The target is a protein annotated as a predicted amidophosphoribosyltransferase, possibly one domain of it. The site lies mostly on loops, with a short stretch of helix, and mixes hydrophobic side chains, exposed backbone and several arginines.

Target sequence: MPPFSPPVARSLPAVPPVLAGWLADAASLLLPVSCAGCGAPDHVVCPACRVELAPRLATVRAAPVPVPVVVALEYGGAVARVLSAVKEHGRTDALRLLAPAMRAALSRTPAGRGPTDVAIVTMPSARAAVRRRGYRPVDLLVQSAGHRVRRPAGLVLIRAIADQAGLSAAERHTNLRGAMRASETLRGRRVLLVDDVLTTGSTLAEGCRAVSERGGIVVGATCLARTAKRKEIEGK

Starting nanobody: QVQLVESGGGLVQAGGSLRLSCAASGSIEDMYYMGWYRQAPGKQRELVAAIYRNGFKTYADSVKGRFTLSRDNAKNTVYLQMNSLKPEDTAVYYCNVLTDEDYWGQGTQVTVSS

Structure prediction before any mutation:
Amino acid sequence: MPPFSPPVARSLPAVPPVLAGWLADAASLLLPVSCAGCGAPDHVVCPACRVELAPRLATVRAAPVPVPVVVALEYGGAVARVLSAVKEHGRTDALRLLAPAMRAALSRTPAGRGPTDVAIVTMPSARAAVRRRGYRPVDLLVQSAGHRVRRPAGLVLIRAIADQAGLSAAERHTNLRGAMRASETLRGRRVLLVDDVLTTGSTLAEGCRAVSERGGIVVGATCLARTAKRKEIEGK
Amino acid sequence: QVQLVESGGGLVQAGGSLRLSCAASGSIEDMYYMGWYRQAPGKQRELVAAIYRNGFKTYADSVKGRFTLSRDNAKNTVYLQMNSLKPEDTAVYYCNVLTDEDYWGQGTQVTVSS
């Protein structure tokens, strides 16, 4: 089921199909794997954790985001642990277990039926995090879902972002305001923003501002997951 | 279902002005943005200007400083004030509204003669 995808971060080289089965078995003996969700032995993501990764699509209205946001999963439990493993512990092998949910969410765009194409633009990662990890998790997630990631990047961070832990929604909005710049290639384009987790929506709102400043228009957003707890925002 | 009523197009000499309007009605409680696109003969439809529910605006570079988008929330109507018109602005102008679906008007012709 997982396709043989380029770029392949942790997969074996391409081999004839009959040998791929034997080499995969040998690789698991040489490189022990544990479930990215719970640590159970001999699984990339075990069956119990996979149940929690089944997509449950919803379209949500996040207060600072001026466009619909499609989400596939509830952030928590195995979803949170698998995503953390991908982002913080190098478990990019688990991306193939998240890909079906991301693919389903990306297929749900409400604005793709017009006479104009829609550009998929991933939300930027901090440069320090990319240097530490060696990859951009949201880019890999979109690629694993079968979509190309834009080069040059559609959005980049142009200043350091202070830690958002403990900040109110208003403080997070202020912290992110003006933090992004959109690529020149987005002039006049309809844009679908993509991120991994929807929390307050402040990052997506700044992405919308940056794209608008460049003369493009954001027509929707897609996130793999949303936090289970959402603030009631006046005017929603 | 959303209904869009466009008006204000016509023929004008270069340097002149026109004001387009687009009134949205129907199932519009969850409207995210309203705006205008245009399409000249033989060209792709292009964004002119749009305003999001939260007030963010975007303009095509070719119209910045000449065109002004405004919105009357009580009437769910957007207006495009087009000043200093040029022959290059000649096109069919389409209203676009996003709710849970992407809605387009039937278009209104703007012709700018030299």

All structures and outcomes here were computed, and no affinity was measured. Each mutant was compared with the parent sequence, the best design up to that point. Numbering is sequential along each chain, and residues belong to the nanobody unless assigned to the target.

## Mutant 1

Changing Asp102 to Tyr in CDR3 reduced predicted binding. Aspartate had formed a salt bridge with target Arg190. Tyrosine instead lay against target Pro110 and Val219, hydrogen-bonding to the latter's backbone, while framework Tyr37 also lost its hold on target Arg190. The new contacts apparently could not repay those losses.

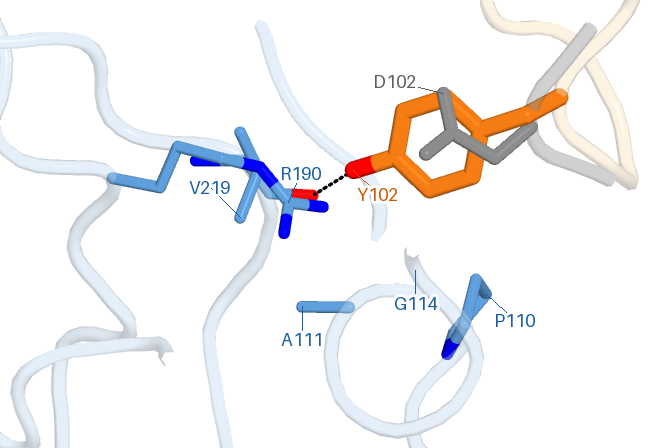
Asp102 to Tyr near target Pro110, Arg190 and Val219, with the old side chain gray, the new one orange and target residues blue. Each close-up shows one of several predicted models, with close polar atoms joined by dashes; the text goes by what most predictions agree on, which may be fewer bonds.

## Mutant 2

With Asp30 to Ile in CDR1 and Tyr52 to Asn in CDR2, the design ranked lower. Tyr52 had nestled among target Pro66, Val67, Ile217 and Val218 and hydrogen-bonded to the backbone of the last. Asparagine offered only a hydrogen bond to target Ser212. That trade probably outweighed Ile30's closer contact with target Arg61.

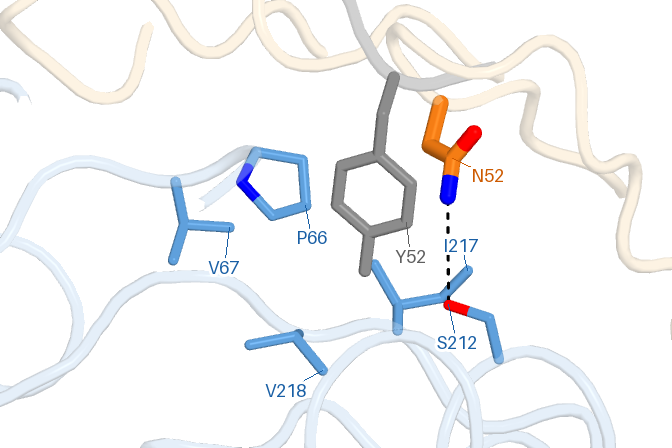
Tyr52 to Asn beside target Pro66, Val67, Ser212, Ile217 and Val218.

## Mutant 3

Arg53 to Ser, Thr58 to Val and Leu98 to Asn together were far inferior by the score. In CDR2, valine lacked the hydroxyl with which Thr58 had bonded to the backbone of target Ser212 and Gly216. In CDR3, Asn98 gave up leucine's packing against target Pro68. Either loss may have mattered more than removing Arg53's positive charge from beside target Arg61.

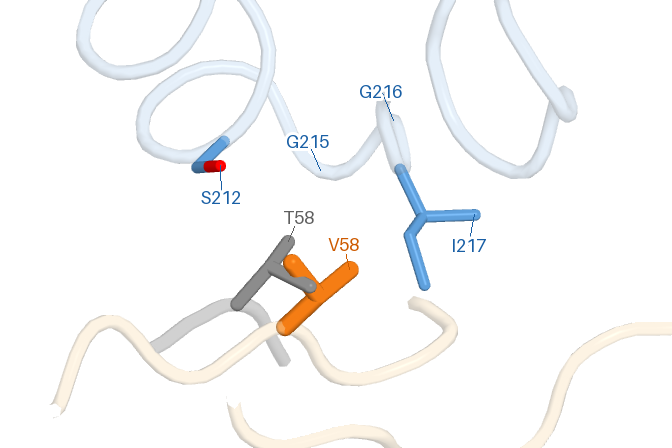
Thr58 to Val beside target Ser212, Gly215 and Gly216.

## Mutant 4

Tyr32 to Trp with Tyr52 to Trp made the nanobody far less likely to bind, by the model. Tyr32, in CDR1, had rested on target Arg61, Pro66, Val67 and Pro68. The larger rings may have fitted poorly, but the mutant could not be placed reliably enough to tell.

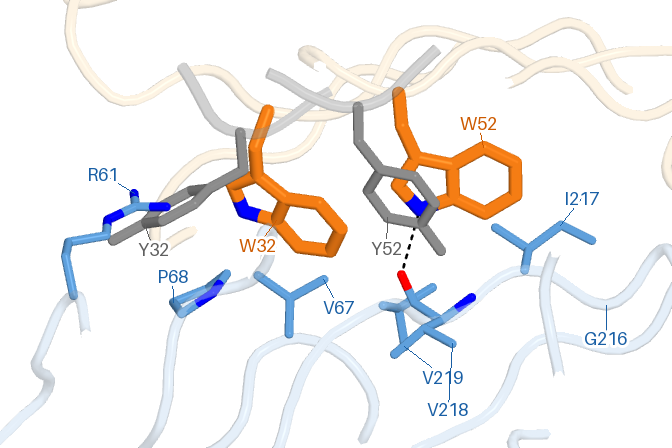
Tyr32 to Trp and Tyr52 to Trp near target Arg61, Val67, Pro68 and Val218.

## Mutant 5

Tyr52 to Phe alone sharply reduced predicted binding. No dependable pose emerged, although phenylalanine lacks only tyrosine's hydroxyl. This suggested that the hydrogen bond to the backbone of target Val218 was an anchor that an aromatic ring alone could not replace.

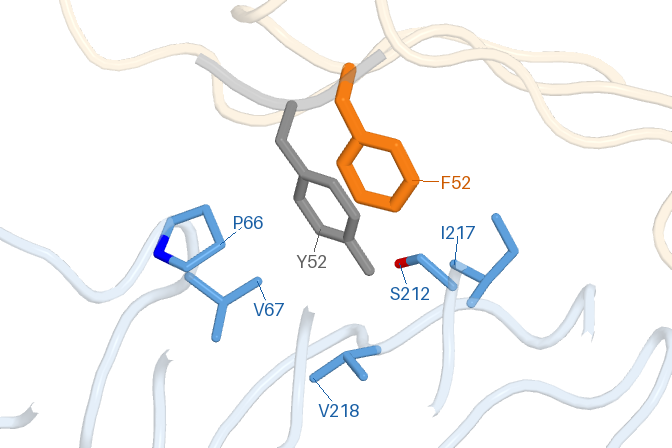
Tyr52 to Phe among target Pro66, Val67, Ile217 and Val218.

## Mutant 6

The pairing of Tyr33 to Trp and Tyr52 to Ile ranked far lower. Tyr33, in CDR1, had covered target Ile217 and Val219, but the new contacts were uncertain. Losing Tyr52 again could have been enough, so little was learned about position 33.

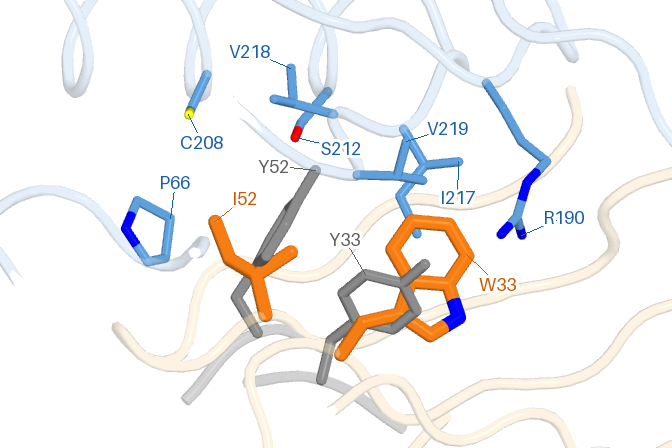
Tyr33 to Trp and Tyr52 to Ile, laid onto the earlier pose, near target Pro66, Ile217 and Val219.

## Mutant 7

Predicted binding fell steeply with Tyr32 to Leu and Tyr33 to Asn. The nanobody had no convincing placement. Removing both rings may have stripped too much packing from around target Pro68 and Ile217, though neither change was tested alone.

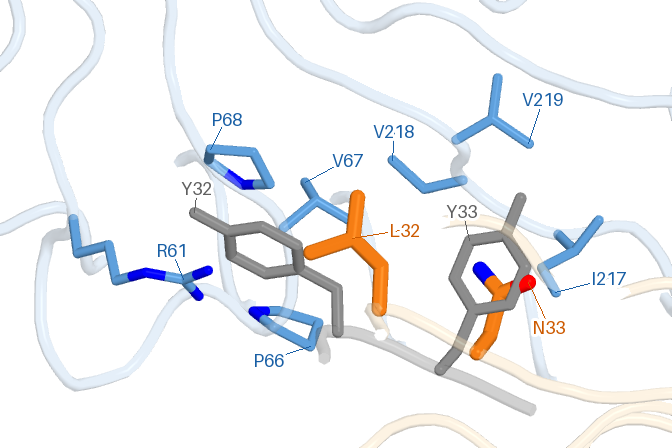
Tyr32 to Leu and Tyr33 to Asn near target Pro66, Pro68, Ile217 and Val219.

## Mutant 8

Arg53 to Ser and Lys57 to Thr, both in CDR2, improved predicted binding and entered the parent sequence. Ser53 only grazed target Arg61, which gained a hydrogen bond to Asp30's backbone. Position 57 stayed at the fringe of target Ser212. Shedding positive charge near an arginine-rich site may have helped in this background, but neither change could be credited separately.

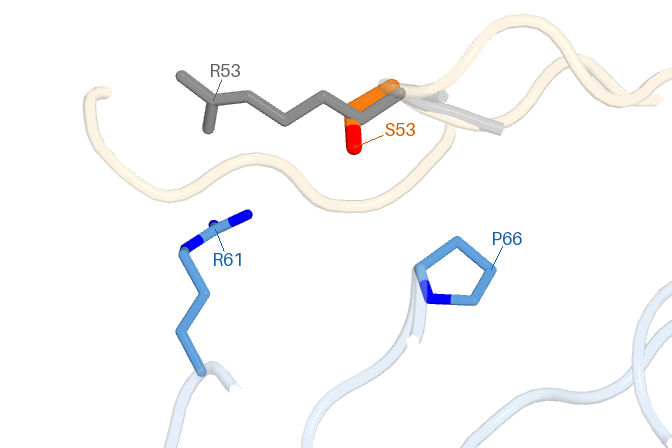
Arg53 to Ser beside target Arg61 and Pro66.

## Mutant 9

Phe56 to Thr, Thr58 to His and Tyr59 to His, all in CDR2, gave a much lower rank. Position 56 lost its packing against target Cys208 and Arg209. His58 bonded to the backbone of target Gly215 in place of Ser212 and Gly216, while position 59 had hardly been involved. A looser grip around the target helix was a plausible cause.

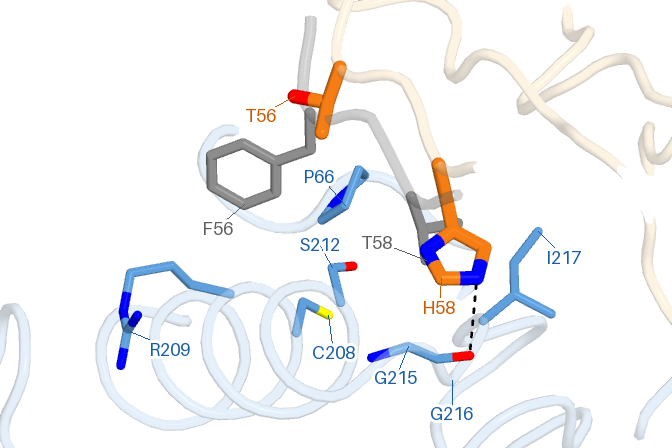
Phe56 to Thr and Thr58 to His near target Cys208, Arg209, Ser212 and Gly215.

## Mutant 10

Combining Tyr33 to Phe with Ser53 to Phe was markedly inferior by the score. One change removed a hydroxyl, and the other put a bulky ring where serine had skimmed target Arg61 and Pro66. Without a trustworthy pose, contacts could not explain the result.

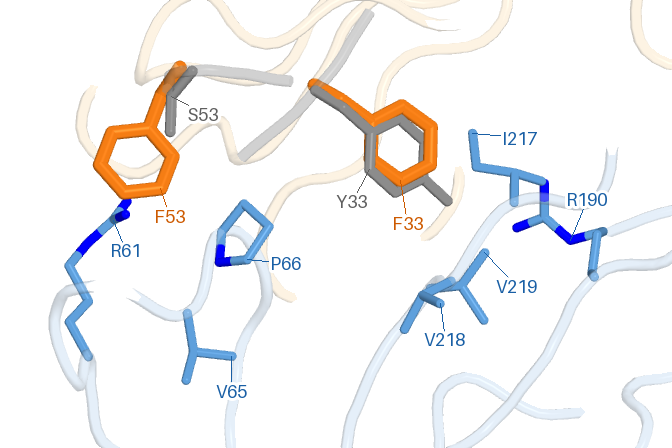
Tyr33 to Phe and Ser53 to Phe near target Arg61, Pro66, Arg190 and Ile217.

## Mutant 11

Tyr32 to Arg ranked higher and was carried forward. Arginine kept the contact with target Pro68 but left target Arg61, Pro66 and Val67, reaching target Pro110 and hydrogen-bonding to the backbone of target Val219. Its long, flexible hydrogen-bond donor seemingly suited this spot despite the site's positive charge.

Elsewhere, Tyr33, Tyr52 and Lys64 gained hydrogen bonds to target Arg190, Ser212 and the Glu213 backbone, respectively. Phe56 came off the target helix, and Asp30 lost its bond to target Arg61.

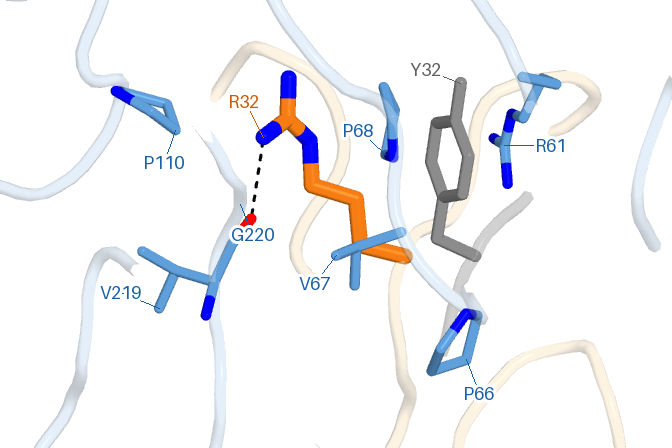
Tyr32 to Arg near target Arg61, Pro68, Pro110 and Val219.

## Mutant 12

Tyr33 to Ala, Leu98 to Ile and Asp100 to Val left predicted binding about unchanged and were not kept. Alanine lost the bond to target Arg190 and most of tyrosine's packing. Ile98 added contact with that arginine while staying on target Val219, perhaps compensating. Position 100 in CDR3 remained peripheral.

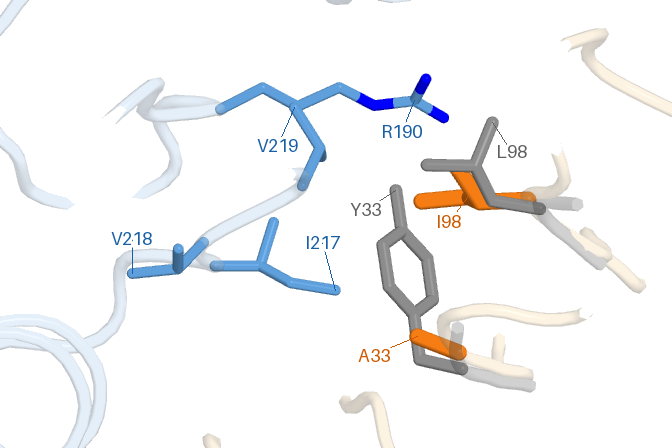
Tyr33 to Ala and Leu98 to Ile near target Arg190, Ile217 and Val219.

## Mutant 13

Met31 to Leu in CDR1 ranked about level with the parent sequence, so methionine stayed. Previously marginal, position 31 now bonded to target Arg61 through its backbone, which needs no particular side chain. Ser53 and Phe56 also gained contacts, without evident benefit.

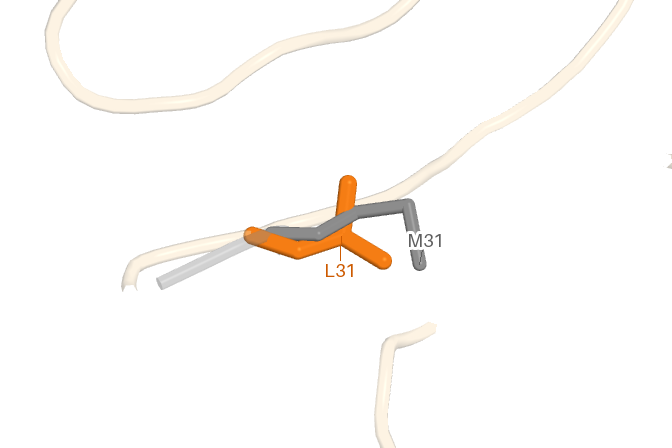
Met31 to Leu, with no target residue close enough to be drawn.

## Mutant 14

Asn54 to Pro, Asn96 to Asp and Leu98 to Ile made binding much less likely, by the model. Asn54 had touched target Pro66, and Asn96 in CDR3 had hydrogen-bonded to target Arg190. The new pose was unresolved. Proline may have strained CDR2, and the earlier tolerance of Ile98 pointed tentatively to the two asparagine changes.

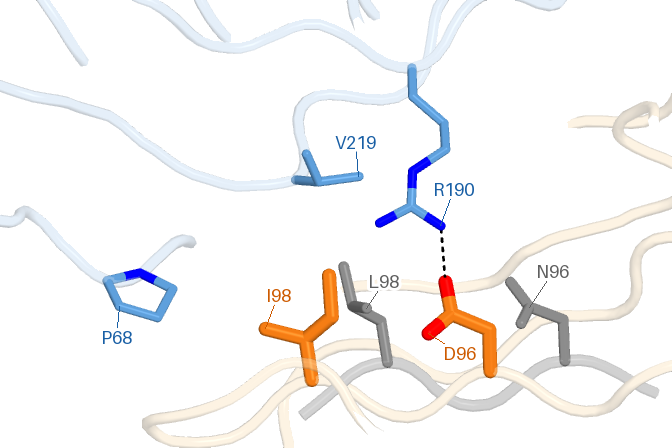
Asn96 to Asp and Leu98 to Ile near target Pro68, Arg190 and Val219.

## Mutant 15

On its own, Asn54 to Trp ranked far lower. Tryptophan still met target Pro66, but the pose shifted: Tyr52 left target Pro66 and Val67, and Arg32 left target Pro110. The large ring probably displaced more useful contacts than were gained, even with a new salt bridge between Asp30 and target Arg61.

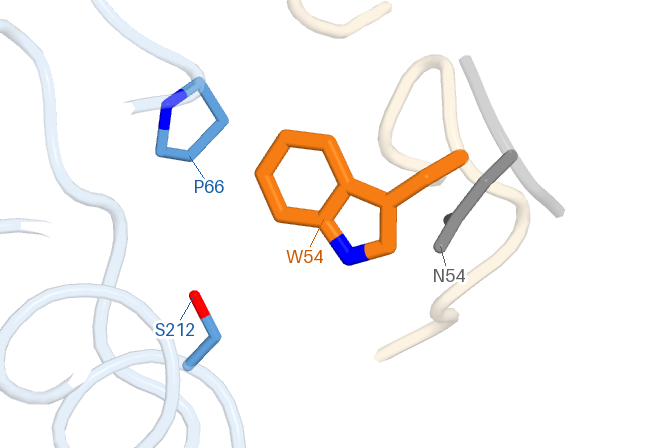
Asn54 to Trp near target Pro66 and Ser212, with the old binder laid onto the new pose.

## Mutant 16

Asp30 to Asn, Ser53 to Arg and Phe56 to Met were together superior by the score, and all were kept. Flexible Met56 settled against target Cys208 and Arg209, where phenylalanine had lost steady contact. Arg53 packed against target Arg61 despite their like charges, and position 30 still scarcely reached that residue. The added packing may explain the gain, although no change was isolated.

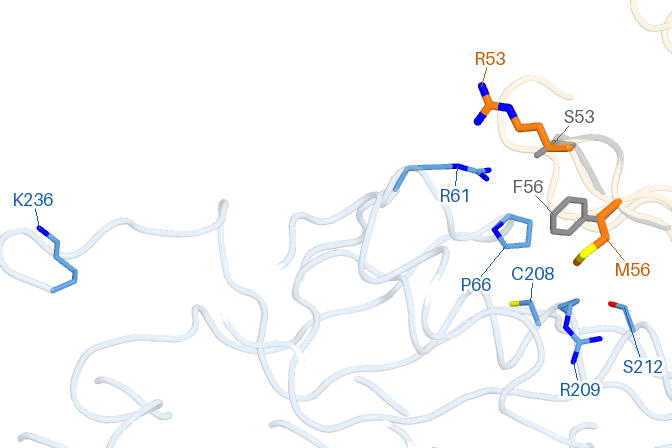
Ser53 to Arg and Phe56 to Met near target Arg61, Pro66, Cys208 and Arg209.

## What this target wants

Mutant 16 was the best design, ranking far above the start with a confidently predicted interface. Its net changes were Asp30 to Asn, Tyr32 to Arg, Phe56 to Met and Lys57 to Thr.

Final nanobody: QVQLVESGGGLVQAGGSLRLSCAASGSIENMRYMGWYRQAPGKQRELVAAIYRNGMTTYADSVKGRFTLSRDNAKNTVYLQMNSLKPEDTAVYYCNVLTDEDYWGQGTQVTVSS

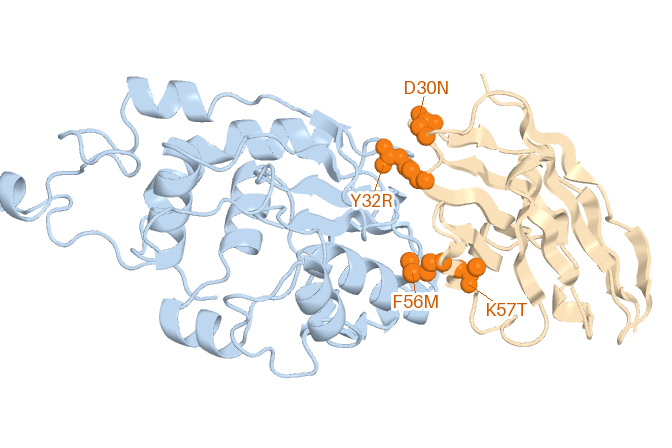
The final complex, with the target pale blue, the nanobody pale orange and side chains that differ from the start as orange spheres.

The predictions favored side chains that both pack and hydrogen-bond to the target's backbone: Tyr52 at target Val218, Arg32 at target Val219 and, on less direct evidence, Thr58 at target Ser212 and Gly216. They also favored acidic Asp102 facing target Arg190, accompanied by polar contacts from Tyr33, Tyr37 and Asn96, although Tyr33 was dispensable in one combination. Hydrophobic residues appeared to suit positions 56 and 98, while both serine and arginine at 53 featured in improved mutants.

The predictions argued against removing Tyr52's hydroxyl, trading Asp102's charge for a ring or putting a bulky residue at 54. More tentatively, they also disfavored replacing Thr58 or introducing proline at 54.